Target, tunicamycin resistance protein: MIIWINGPFGAGKTALAERLRDRRSKSLIFDPEEIGFVVKETVPMPASGDYQDLPLWRGLTIAAVREIRRNYSQDIIIPMTLVHPDYLTEILDGTRRIDNQLLHIFLTLNEDLLRHRIVNQTMHPDPNRNAEIREWRLANVARCLAARERLPCTTRVLDSGAYTSDELAAMVLDGIDGRT

Starting minibinder: GEERARELVRFLHSRTARPGSISLGNLTKVLIEAWADYSAEVGMGDSPDYQRLARYLKALLPLAIEELAKAAAQ

Here is the predicted structure of the unmutated complex.
């Protein structure tokens, strides 16, 4: 099975991924943002500065999921913000062709709480890079939260402001019925 | 250059060192194979940008192995 944990930056995607991994033996966390960091070093970024706008990042992400599925029997947990509706459709369709047991989760929460979480996060060990990432995430809060209104009908929306990561993990696993 | 690649490897290691994450070495191998598959699928294997990314990924692998070996010795 593949579990894609979506939502705004700072919504608690990584924490939920870790709680699911702790409760679900034979699972593997893969973060497609790591592909983004490699791409940034080797190809020109679009004017937006967002590597998600590059067809090669979207295609490489799907190809990486395929390669992981070929080499690992574990469930794949993917904590990644992916809110552009066309890119979300492209990647979820590509992922479902690899493993048809795809669960798409979208974490949402109160905007002020989300902004507070972002300002208190450390995302990079270099303070200058950390400040750049923070400002970018803050600039995208409204757009990422608004993406809730355009999600696929099969998406499970969860309130990460109202529930702890342990509670969210229990809710997700109850919906799966203990599958591995 | 090589120093930027080492900085990236150290950064990727810090992200992948969490329990249950794909290891830095396995992530690097996955990306090499995934890139080969993707570039063949889209027919862009001769593009200078795609060739540069392919060479960069292949150069990351020995650096990733070296980084893991240093971490294991500490």
């Amino acid at each position: 099975m593949i579990i894609w944990i979506n939502g705004p930056f700072g919504a608690g995607k990584t924490a939920l991924a870790e709680r699911l991994r702790d409760r679900r033996s034979k699972s593997l966390i893969f973060d497609p943002e790591e592909i983004g960091f490699v791409v940034k070093e080797t190809v020109p970024m679009p004017a937006s500065g967002d590597y998600q706008d590059l067809p090669l990042w979207r295609g490489l992400t799907i190809a990486a999921v395929r390669e992981i599925r070929r080499n690992y029997s574990q469930d794949i947990i993917i904590p990644m913000t992916l809110v552009h509706p066309d890119y979300l459709t492209e990647i979820l369709d590509g992922t479902r062709r690899i493993d048809n047991q795809l669960l798409h989760i979208f974490l949402t929460l109160n905007e002020d709480l989300l902004r507070h979480r972002i300002v208190n996060q450390t995302m990079h060990p270099d303070p200058n890079r950390n400040a750049e990432i923070r400002e970018w995430r803050l600039a995208n809060v409204a757009r990422c939260l608004a993406a809730r209104e355009r999600l696929p009908c099969t998406t499970r929306v969860l309130d990460s402001g109202a529930y702890t990561s342990d509670e969210l993990a229990a809710m997700v696993l109850d919906g799966i019925d203990g599958r591995t | 250059g090589e120093e930027r690649a080492r900085e990236l490897v150290r950064f990727l290691h810090s992200r992948t060192a969490r329990p249950g994450s794909i290891s830095l070495g396995n992530l690097t191998k996955v990306l090499i194979e995934a890139w080969a598959d993707y570039s063949a699928e889209v027919g862009m294997g001769d593009s200078p940008d795609y060739q540069r990314l392919a060479r960069y990924l292949k150069a990351l692998l020995p650096l990733a192995i070296e980084e893991l070996a240093k971490a294991a010795a500490q």

All structures and effects described here were predicted by computer, and none was measured.

## Variant 1: Ser21Asp and Tyr56Ser

With Ser21Asp and Tyr56Ser, the binder scored far below the starting design, which served as the reference. No reliable complex emerged. Loop residue Ser21 had only grazed the target's Leu28 and Ile29, whereas Tyr56 in helix 3 had covered target Val38, Glu41 and Thr42. Losing that ring was a plausible cause, but the two effects could not be separated.

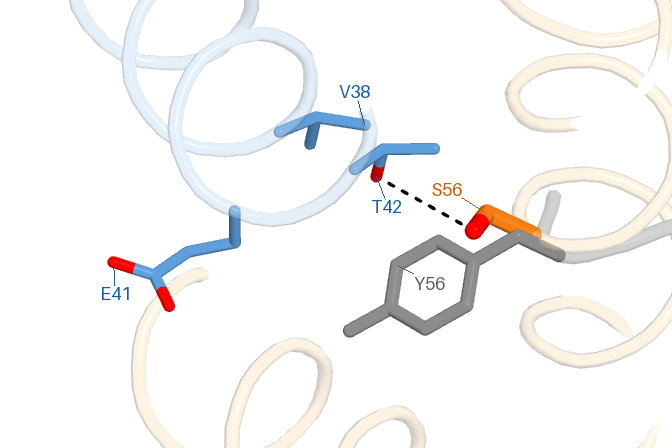
Tyr56Ser beside target Val38, Glu41 and Thr42, with the old side chain gray, the new one orange and target residues blue. Throughout, dashed lines are the polar contacts of just the one model drawn; the discussion ignores those that don't recur across predictions.

## Variant 2: Phe11Arg and Arg18Ser

Phe11Arg with Arg18Ser was predicted to be severely damaging, leaving the binder's position uncertain. Phe11 in helix 1 had rested against target Phe37, His124 and Pro125, and loop residue Arg18 had formed a salt bridge with target Glu18. Either loss could have been responsible.

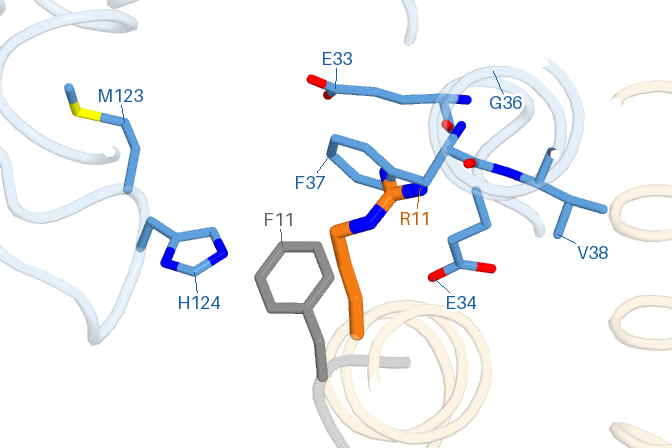
Phe11Arg, overlaid on the reference pose, near target Glu34, Phe37 and His124.

## Variant 3: Ile22Trp

Ile22Trp was expected to be a much weaker binder, and no dependable placement was found. The binder's Ile22 had nestled against target Leu28 and Ile68 while its backbone hydrogen-bonded to that of target Ile29. Tryptophan was probably too bulky for a loop held so close to the target's strand.

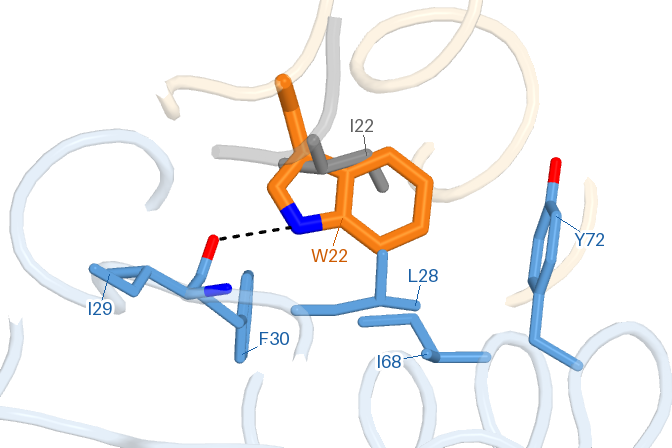
Ile22Trp among target Leu28, Ile29, Phe30 and Ile68.

## Variant 4: Arg4Tyr and Tyr38Ser

Combining Arg4Tyr and Tyr38Ser scored far below the reference, with no credible complex. Arg4 in helix 1 had paired with target Glu41, and Tyr38 in helix 2 had lain against target Leu56 and Gly59. A charge and a broad ring disappeared together, so neither could be singled out.

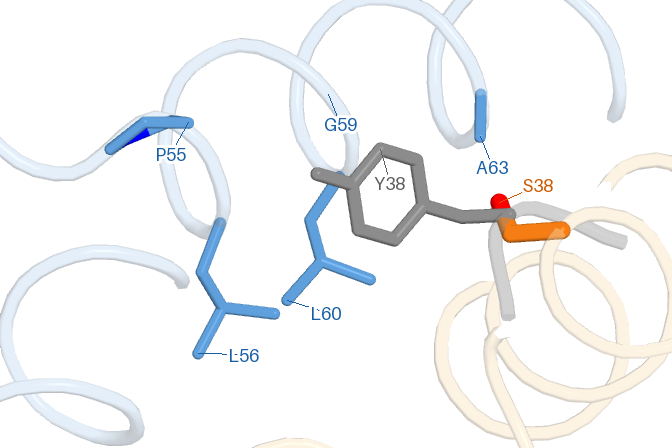
Tyr38Ser near target Leu56, Gly59 and Leu60.

## Variant 5: Ile22Asp

Ile22Asp was predicted to be highly damaging and gave no convincing pose. Burying a carboxylate against target Leu28 and Ile68 would cost it its surrounding water. Taken with the tryptophan result, this suggested that the site needed a nonpolar side chain of moderate size.

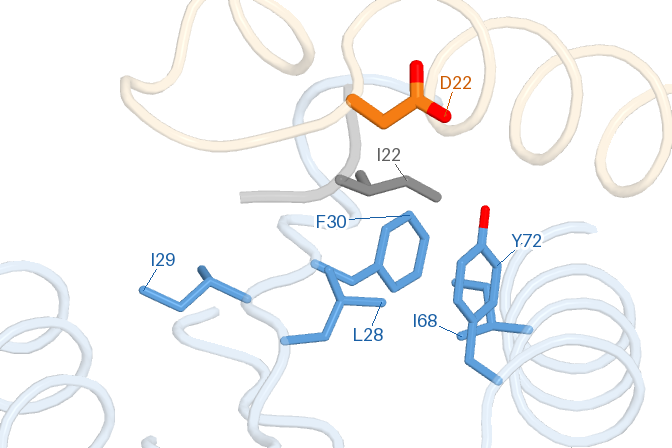
Ile22Asp, overlaid on the reference pose, beside target Leu28, Ile29 and Ile68.

## Variant 6: Arg15Met

Arg15Met scored below the reference. Arg15 in helix 1 had formed salt bridges with target Asp31, Glu33 and Glu34 and leaned on target Phe37. Methionine lay against Glu34 and Phe37 but could not pair with the acids, and the bridge from binder Arg18 to target Glu18 also vanished. Packing alone apparently could not replace a positive charge here.

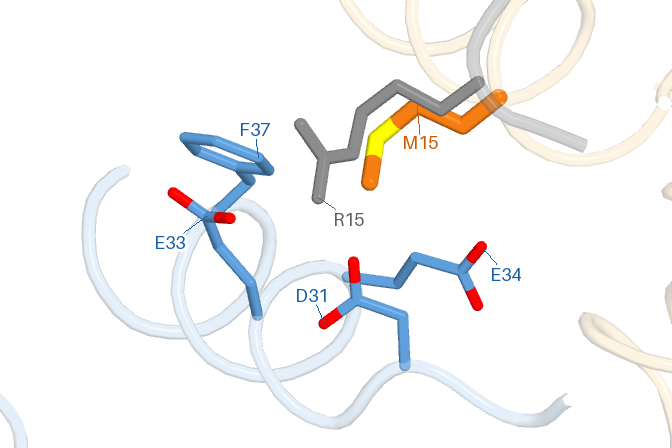
Arg15Met facing target Asp31, Glu33, Glu34 and Phe37.

## Variant 7: Tyr56Val

A weaker binder was expected from Tyr56Val. Tyrosine had spanned target Val38, Glu41 and Thr42, but valine reached only Thr42, and the binder's Leu60 also lost touch with Val38. The position seemed to need reach as well as hydrophobicity.

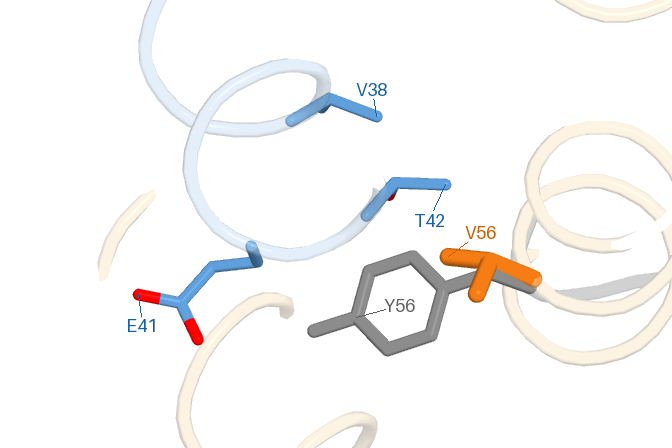
Tyr56Val beside target Val38, Glu41 and Thr42.

## Variant 8: Ala34Arg and Tyr50Met

Ala34Arg plus Tyr50Met scored far below the reference and could not be placed reliably. Ala34 in helix 2 had sat against target Ala63 and Ala64, and Tyr50 in helix 3 against target Leu56. Such close contact between alanines probably left little room for arginine, although the methionine may also have contributed.

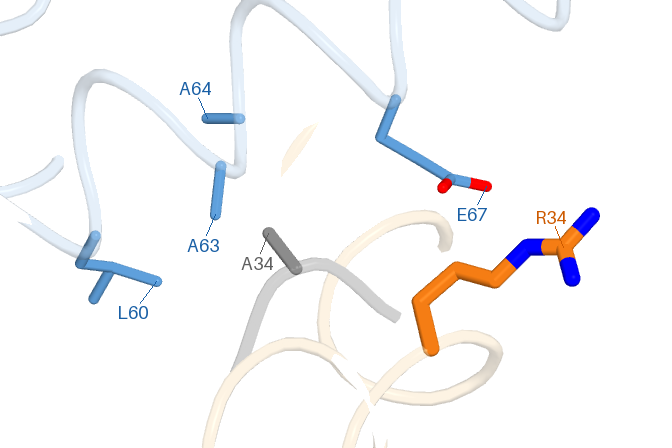
Ala34Arg, overlaid on the reference pose, near target Ala63 and Ala64.

## Variant 9: Trp35Val

Trp35Val was predicted to be strongly advantageous and became the reference. Tryptophan in helix 2 had touched target Leu56 and Leu60. Valine kept only Leu60, which the binder's Tyr38 now reached too. Meanwhile, binder Leu8 lost target Phe37, binder Leu60 lost target Val38, and binder Ile22 lost its backbone bond to target Ile29. The smaller residue may have let helix 2 settle better, but the contacts did not explain so large a gain.

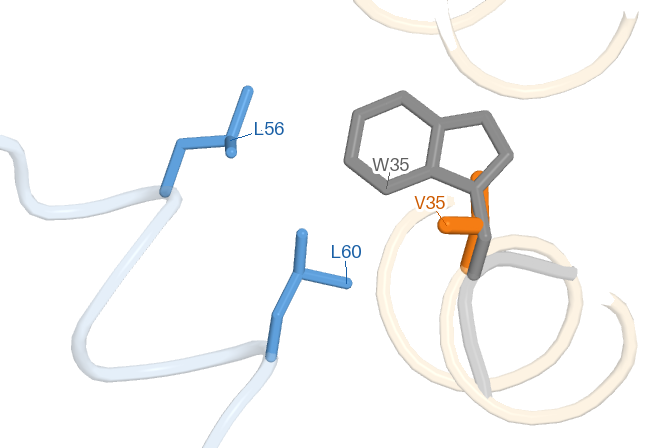
Trp35Val beside target Leu56 and Leu60.

## Variant 10: Glu41Gln and Leu53His

Together, Glu41Gln and Leu53His were expected to give a much weaker binder, with no trustworthy pose. The binder's Glu41 in helix 2 had paired with target Arg66, and Leu53 in helix 3 had fitted against target Thr42 and Leu56. Neutralizing the acid or putting a polar ring in leucine's place could each have hurt.

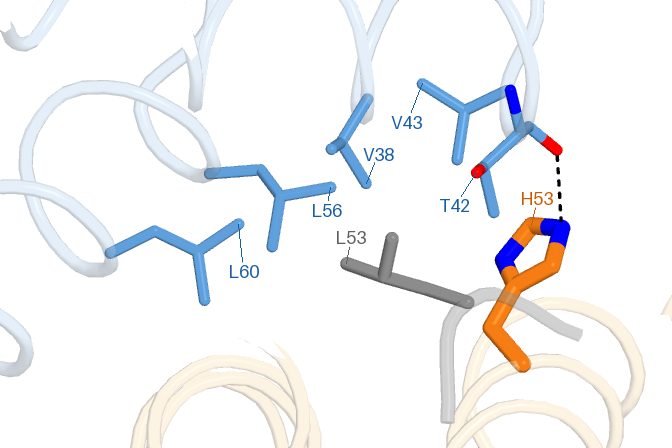
Leu53His near target Val38, Thr42 and Leu56.

## Variant 11: Glu33Asn and Val35Lys

The variant carrying Glu33Asn and Val35Lys scored below the reference. In helix 2, Asn33 replaced a like-charge encounter with target Glu67 by a hydrogen bond, while Lys35 still touched target Leu60. Binder Tyr38 shifted from Leu60 to target Leu56 and the Pro55 backbone, and binder Glu41 lost its bridge to target Arg66. A charge beside leucine may have outweighed any benefit from asparagine, though neither was tested alone.

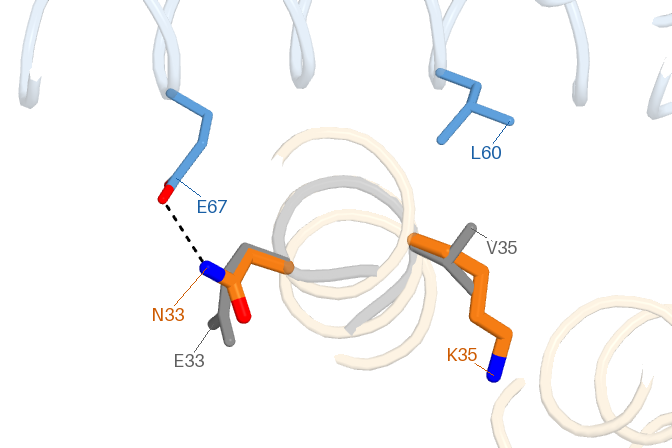
Glu33Asn and Val35Lys with target Glu67 and Leu60.

## Variant 12: Tyr56Ala

Tyr56Ala was predicted to be damaging. Alanine merely brushed target Thr42 and gave up Val38 and Glu41, although binder Leu8 picked up contact with that glutamate. As with valine, a short side chain apparently left too much of this surface uncovered.

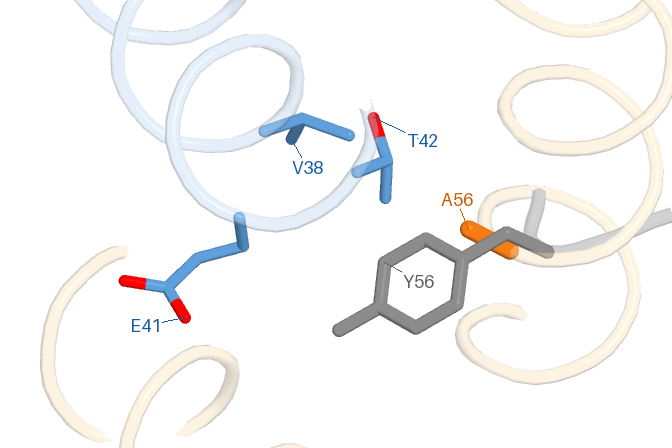
Tyr56Ala beside target Val38, Glu41 and Thr42.

## Variant 13: Leu53Phe

Leu53Phe scored far below the reference. Leucine had touched target Thr42 and Leu56, whereas the ring met target Val38, Val39 and Leu60. Binder Tyr50 and Leu57 lost target Leu56 and Val38 respectively, and binder Tyr38 and Leu60 took up those contacts. The extra bulk probably disturbed the seating of helix 3.

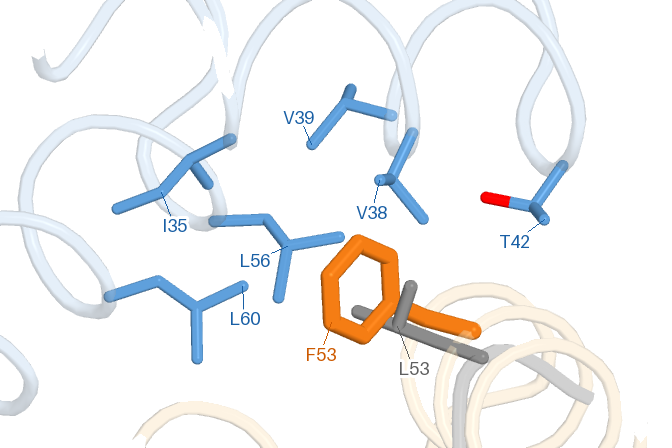
Leu53Phe among target Val38, Val39, Thr42, Leu56 and Leu60.

## Variant 14: Glu41Pro

With Glu41Pro, the binder was expected to be weaker. The salt bridge to target Arg66 disappeared, and proline made no lasting target contact. Binder Val30 and Tyr38 lost target Glu67 and Leu60, while binder Leu8 and Ile22 gained target Phe37 and Phe30. Proline lacks a backbone hydrogen-bond donor, so distortion of helix 2 may have mattered alongside the missing charge.

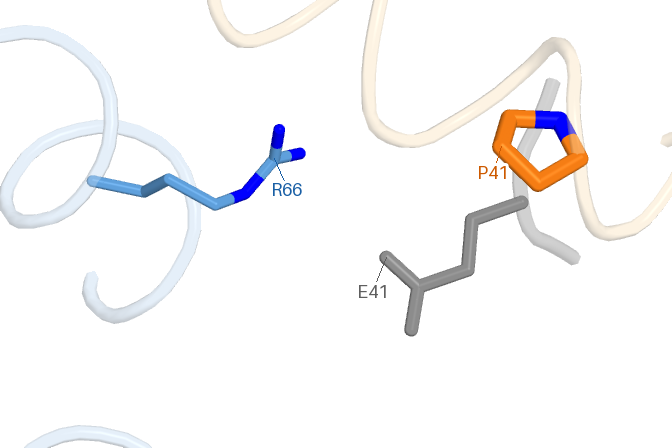
Glu41Pro near target Arg66.

## Variant 15: Ser21Tyr and Glu33Lys

Ser21Tyr with Glu33Lys scored above the reference and replaced it. Serine had scarcely reached target Ile29, but tyrosine lay against Ile29 and target Glu18 and hydrogen-bonded to the latter. Lys33 kept contact with target Glu67 without the like-charge repulsion, though no salt bridge appeared. Binder Ile22 regained its backbone bond to Ile29 and touched target Phe30, and binder Thr16 met target Glu34. Either substitution, or both, could have supplied the gain.

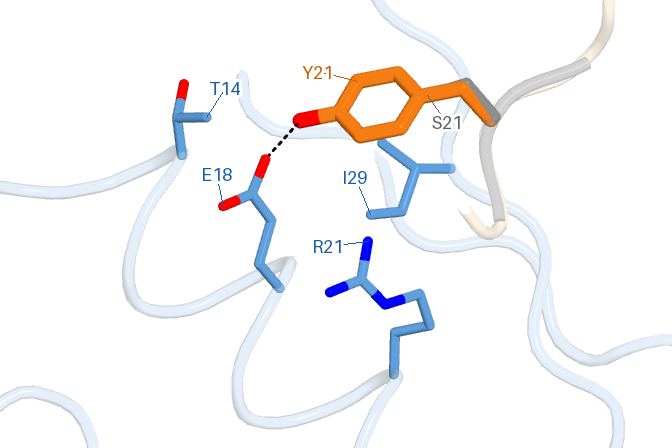
Ser21Tyr near target Glu18, Arg21 and Ile29.

## Variant 16: Tyr50His and Arg52Glu

Tyr50His and Arg52Glu were predicted to be tolerated, scoring about level with the reference, which stayed. Histidine preserved the contact with target Leu56. Glu52 in helix 3 only skimmed target Thr42, losing arginine's hydrogen bond to its backbone. That bond seemed dispensable, perhaps offset by new contacts from binder Tyr38 to target Leu56 and the Pro55 backbone.

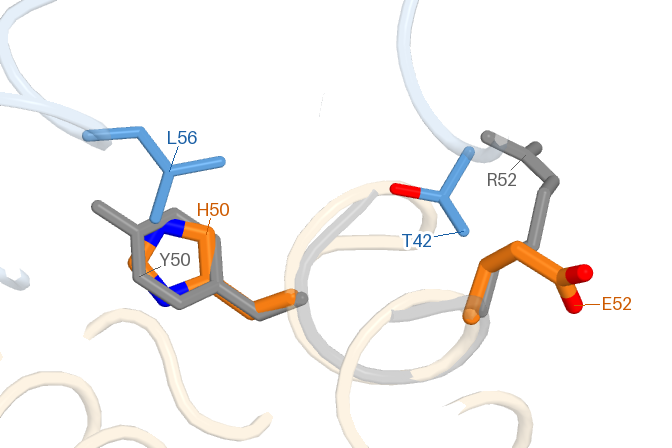
Arg52Glu and Tyr50His with target Thr42 and Leu56.

## Variant 17: Leu8Met

Leu8Met scored much like the reference and was not kept. This helix 1 position exchanged target Val38 for Phe37 and Glu41, while binder Leu12 and Thr16 lost target Glu34. The flexible methionine apparently found comparable packing.

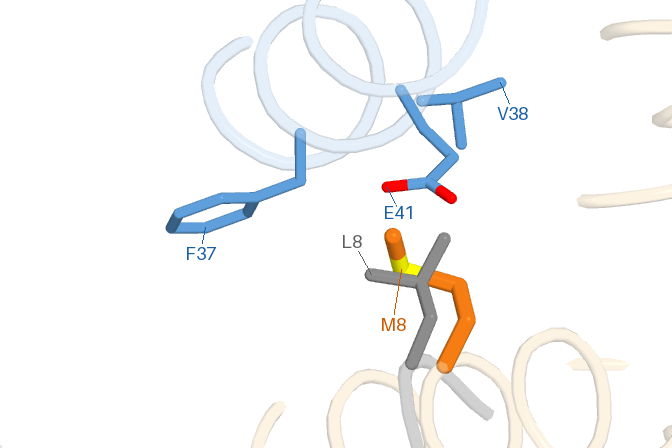
Leu8Met beside target Phe37, Val38 and Glu41.

## Variant 18: Tyr21Val

Tyr21Val was predicted to be neutral, so tyrosine stayed. Valine held on to target Ile29 but lost both the packing and the hydrogen bond with target Glu18, and binder Ile22 lost target Tyr72. The Glu18 contacts therefore seemed unnecessary for the gain in variant 15, leaving the Ile29 packing, Lys33 or both as likelier sources.

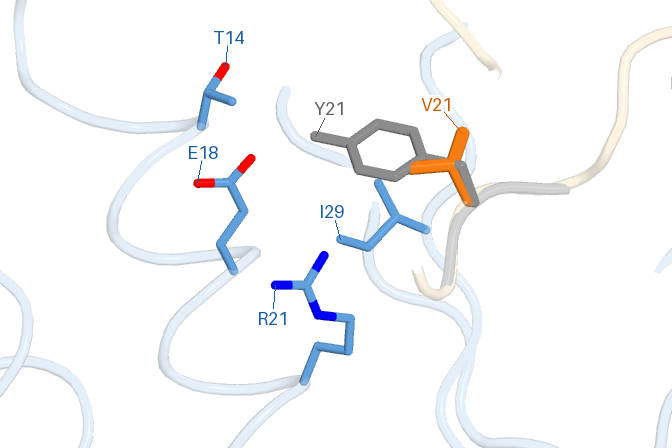
Tyr21Val near target Glu18 and Ile29.

## The final design and the target's preferences

The best design was variant 15, which carried Ser21Tyr, Glu33Lys and Trp35Val and scored far above the start, with a confidently predicted interface.

Final sequence: GEERARELVRFLHSRTARPGYISLGNLTKVLIKAVADYSAEVGMGDSPDYQRLARYLKALLPLAIEELAKAAAQ

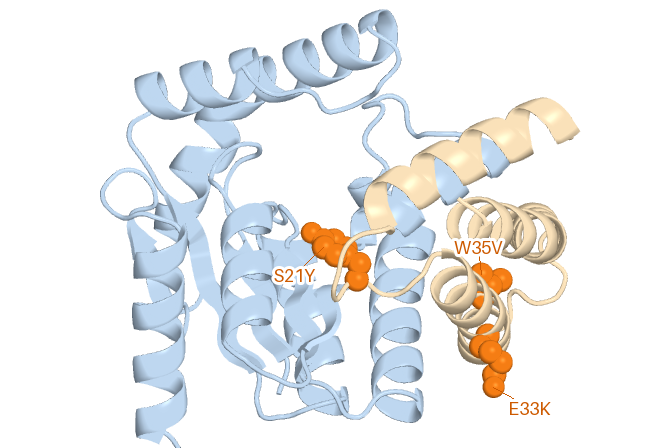
The final complex, with the target pale blue, the binder pale orange and side chains that differ from the start as orange spheres.

In helix 1, the predictions favored arginine at binder position 15, facing target Asp31, Glu33 and Glu34, with leucine or methionine at 8. In the loop, they favored isoleucine at 22 against target Leu28 and Ile68, and either tyrosine or valine at 21 against target Ile29.

In helix 2, the preferred arrangement had a compact valine at 35 against target Leu60 and, less certainly, lysine rather than an acid at 33 beside target Glu67. In helix 3, it had leucine at 53 and a broad tyrosine at 56 across target Val38, Glu41 and Thr42, while 50 and 52 accepted change. Binder Arg4, Phe11, Arg18, Ala34 and Tyr38 also looked worth keeping, though each was changed only as part of a pair.

The predictions argued against a bulky or acidic residue at 22, an uncharged one at 15, tryptophan at 35, proline at 41, phenylalanine at 53 and short side chains at 56.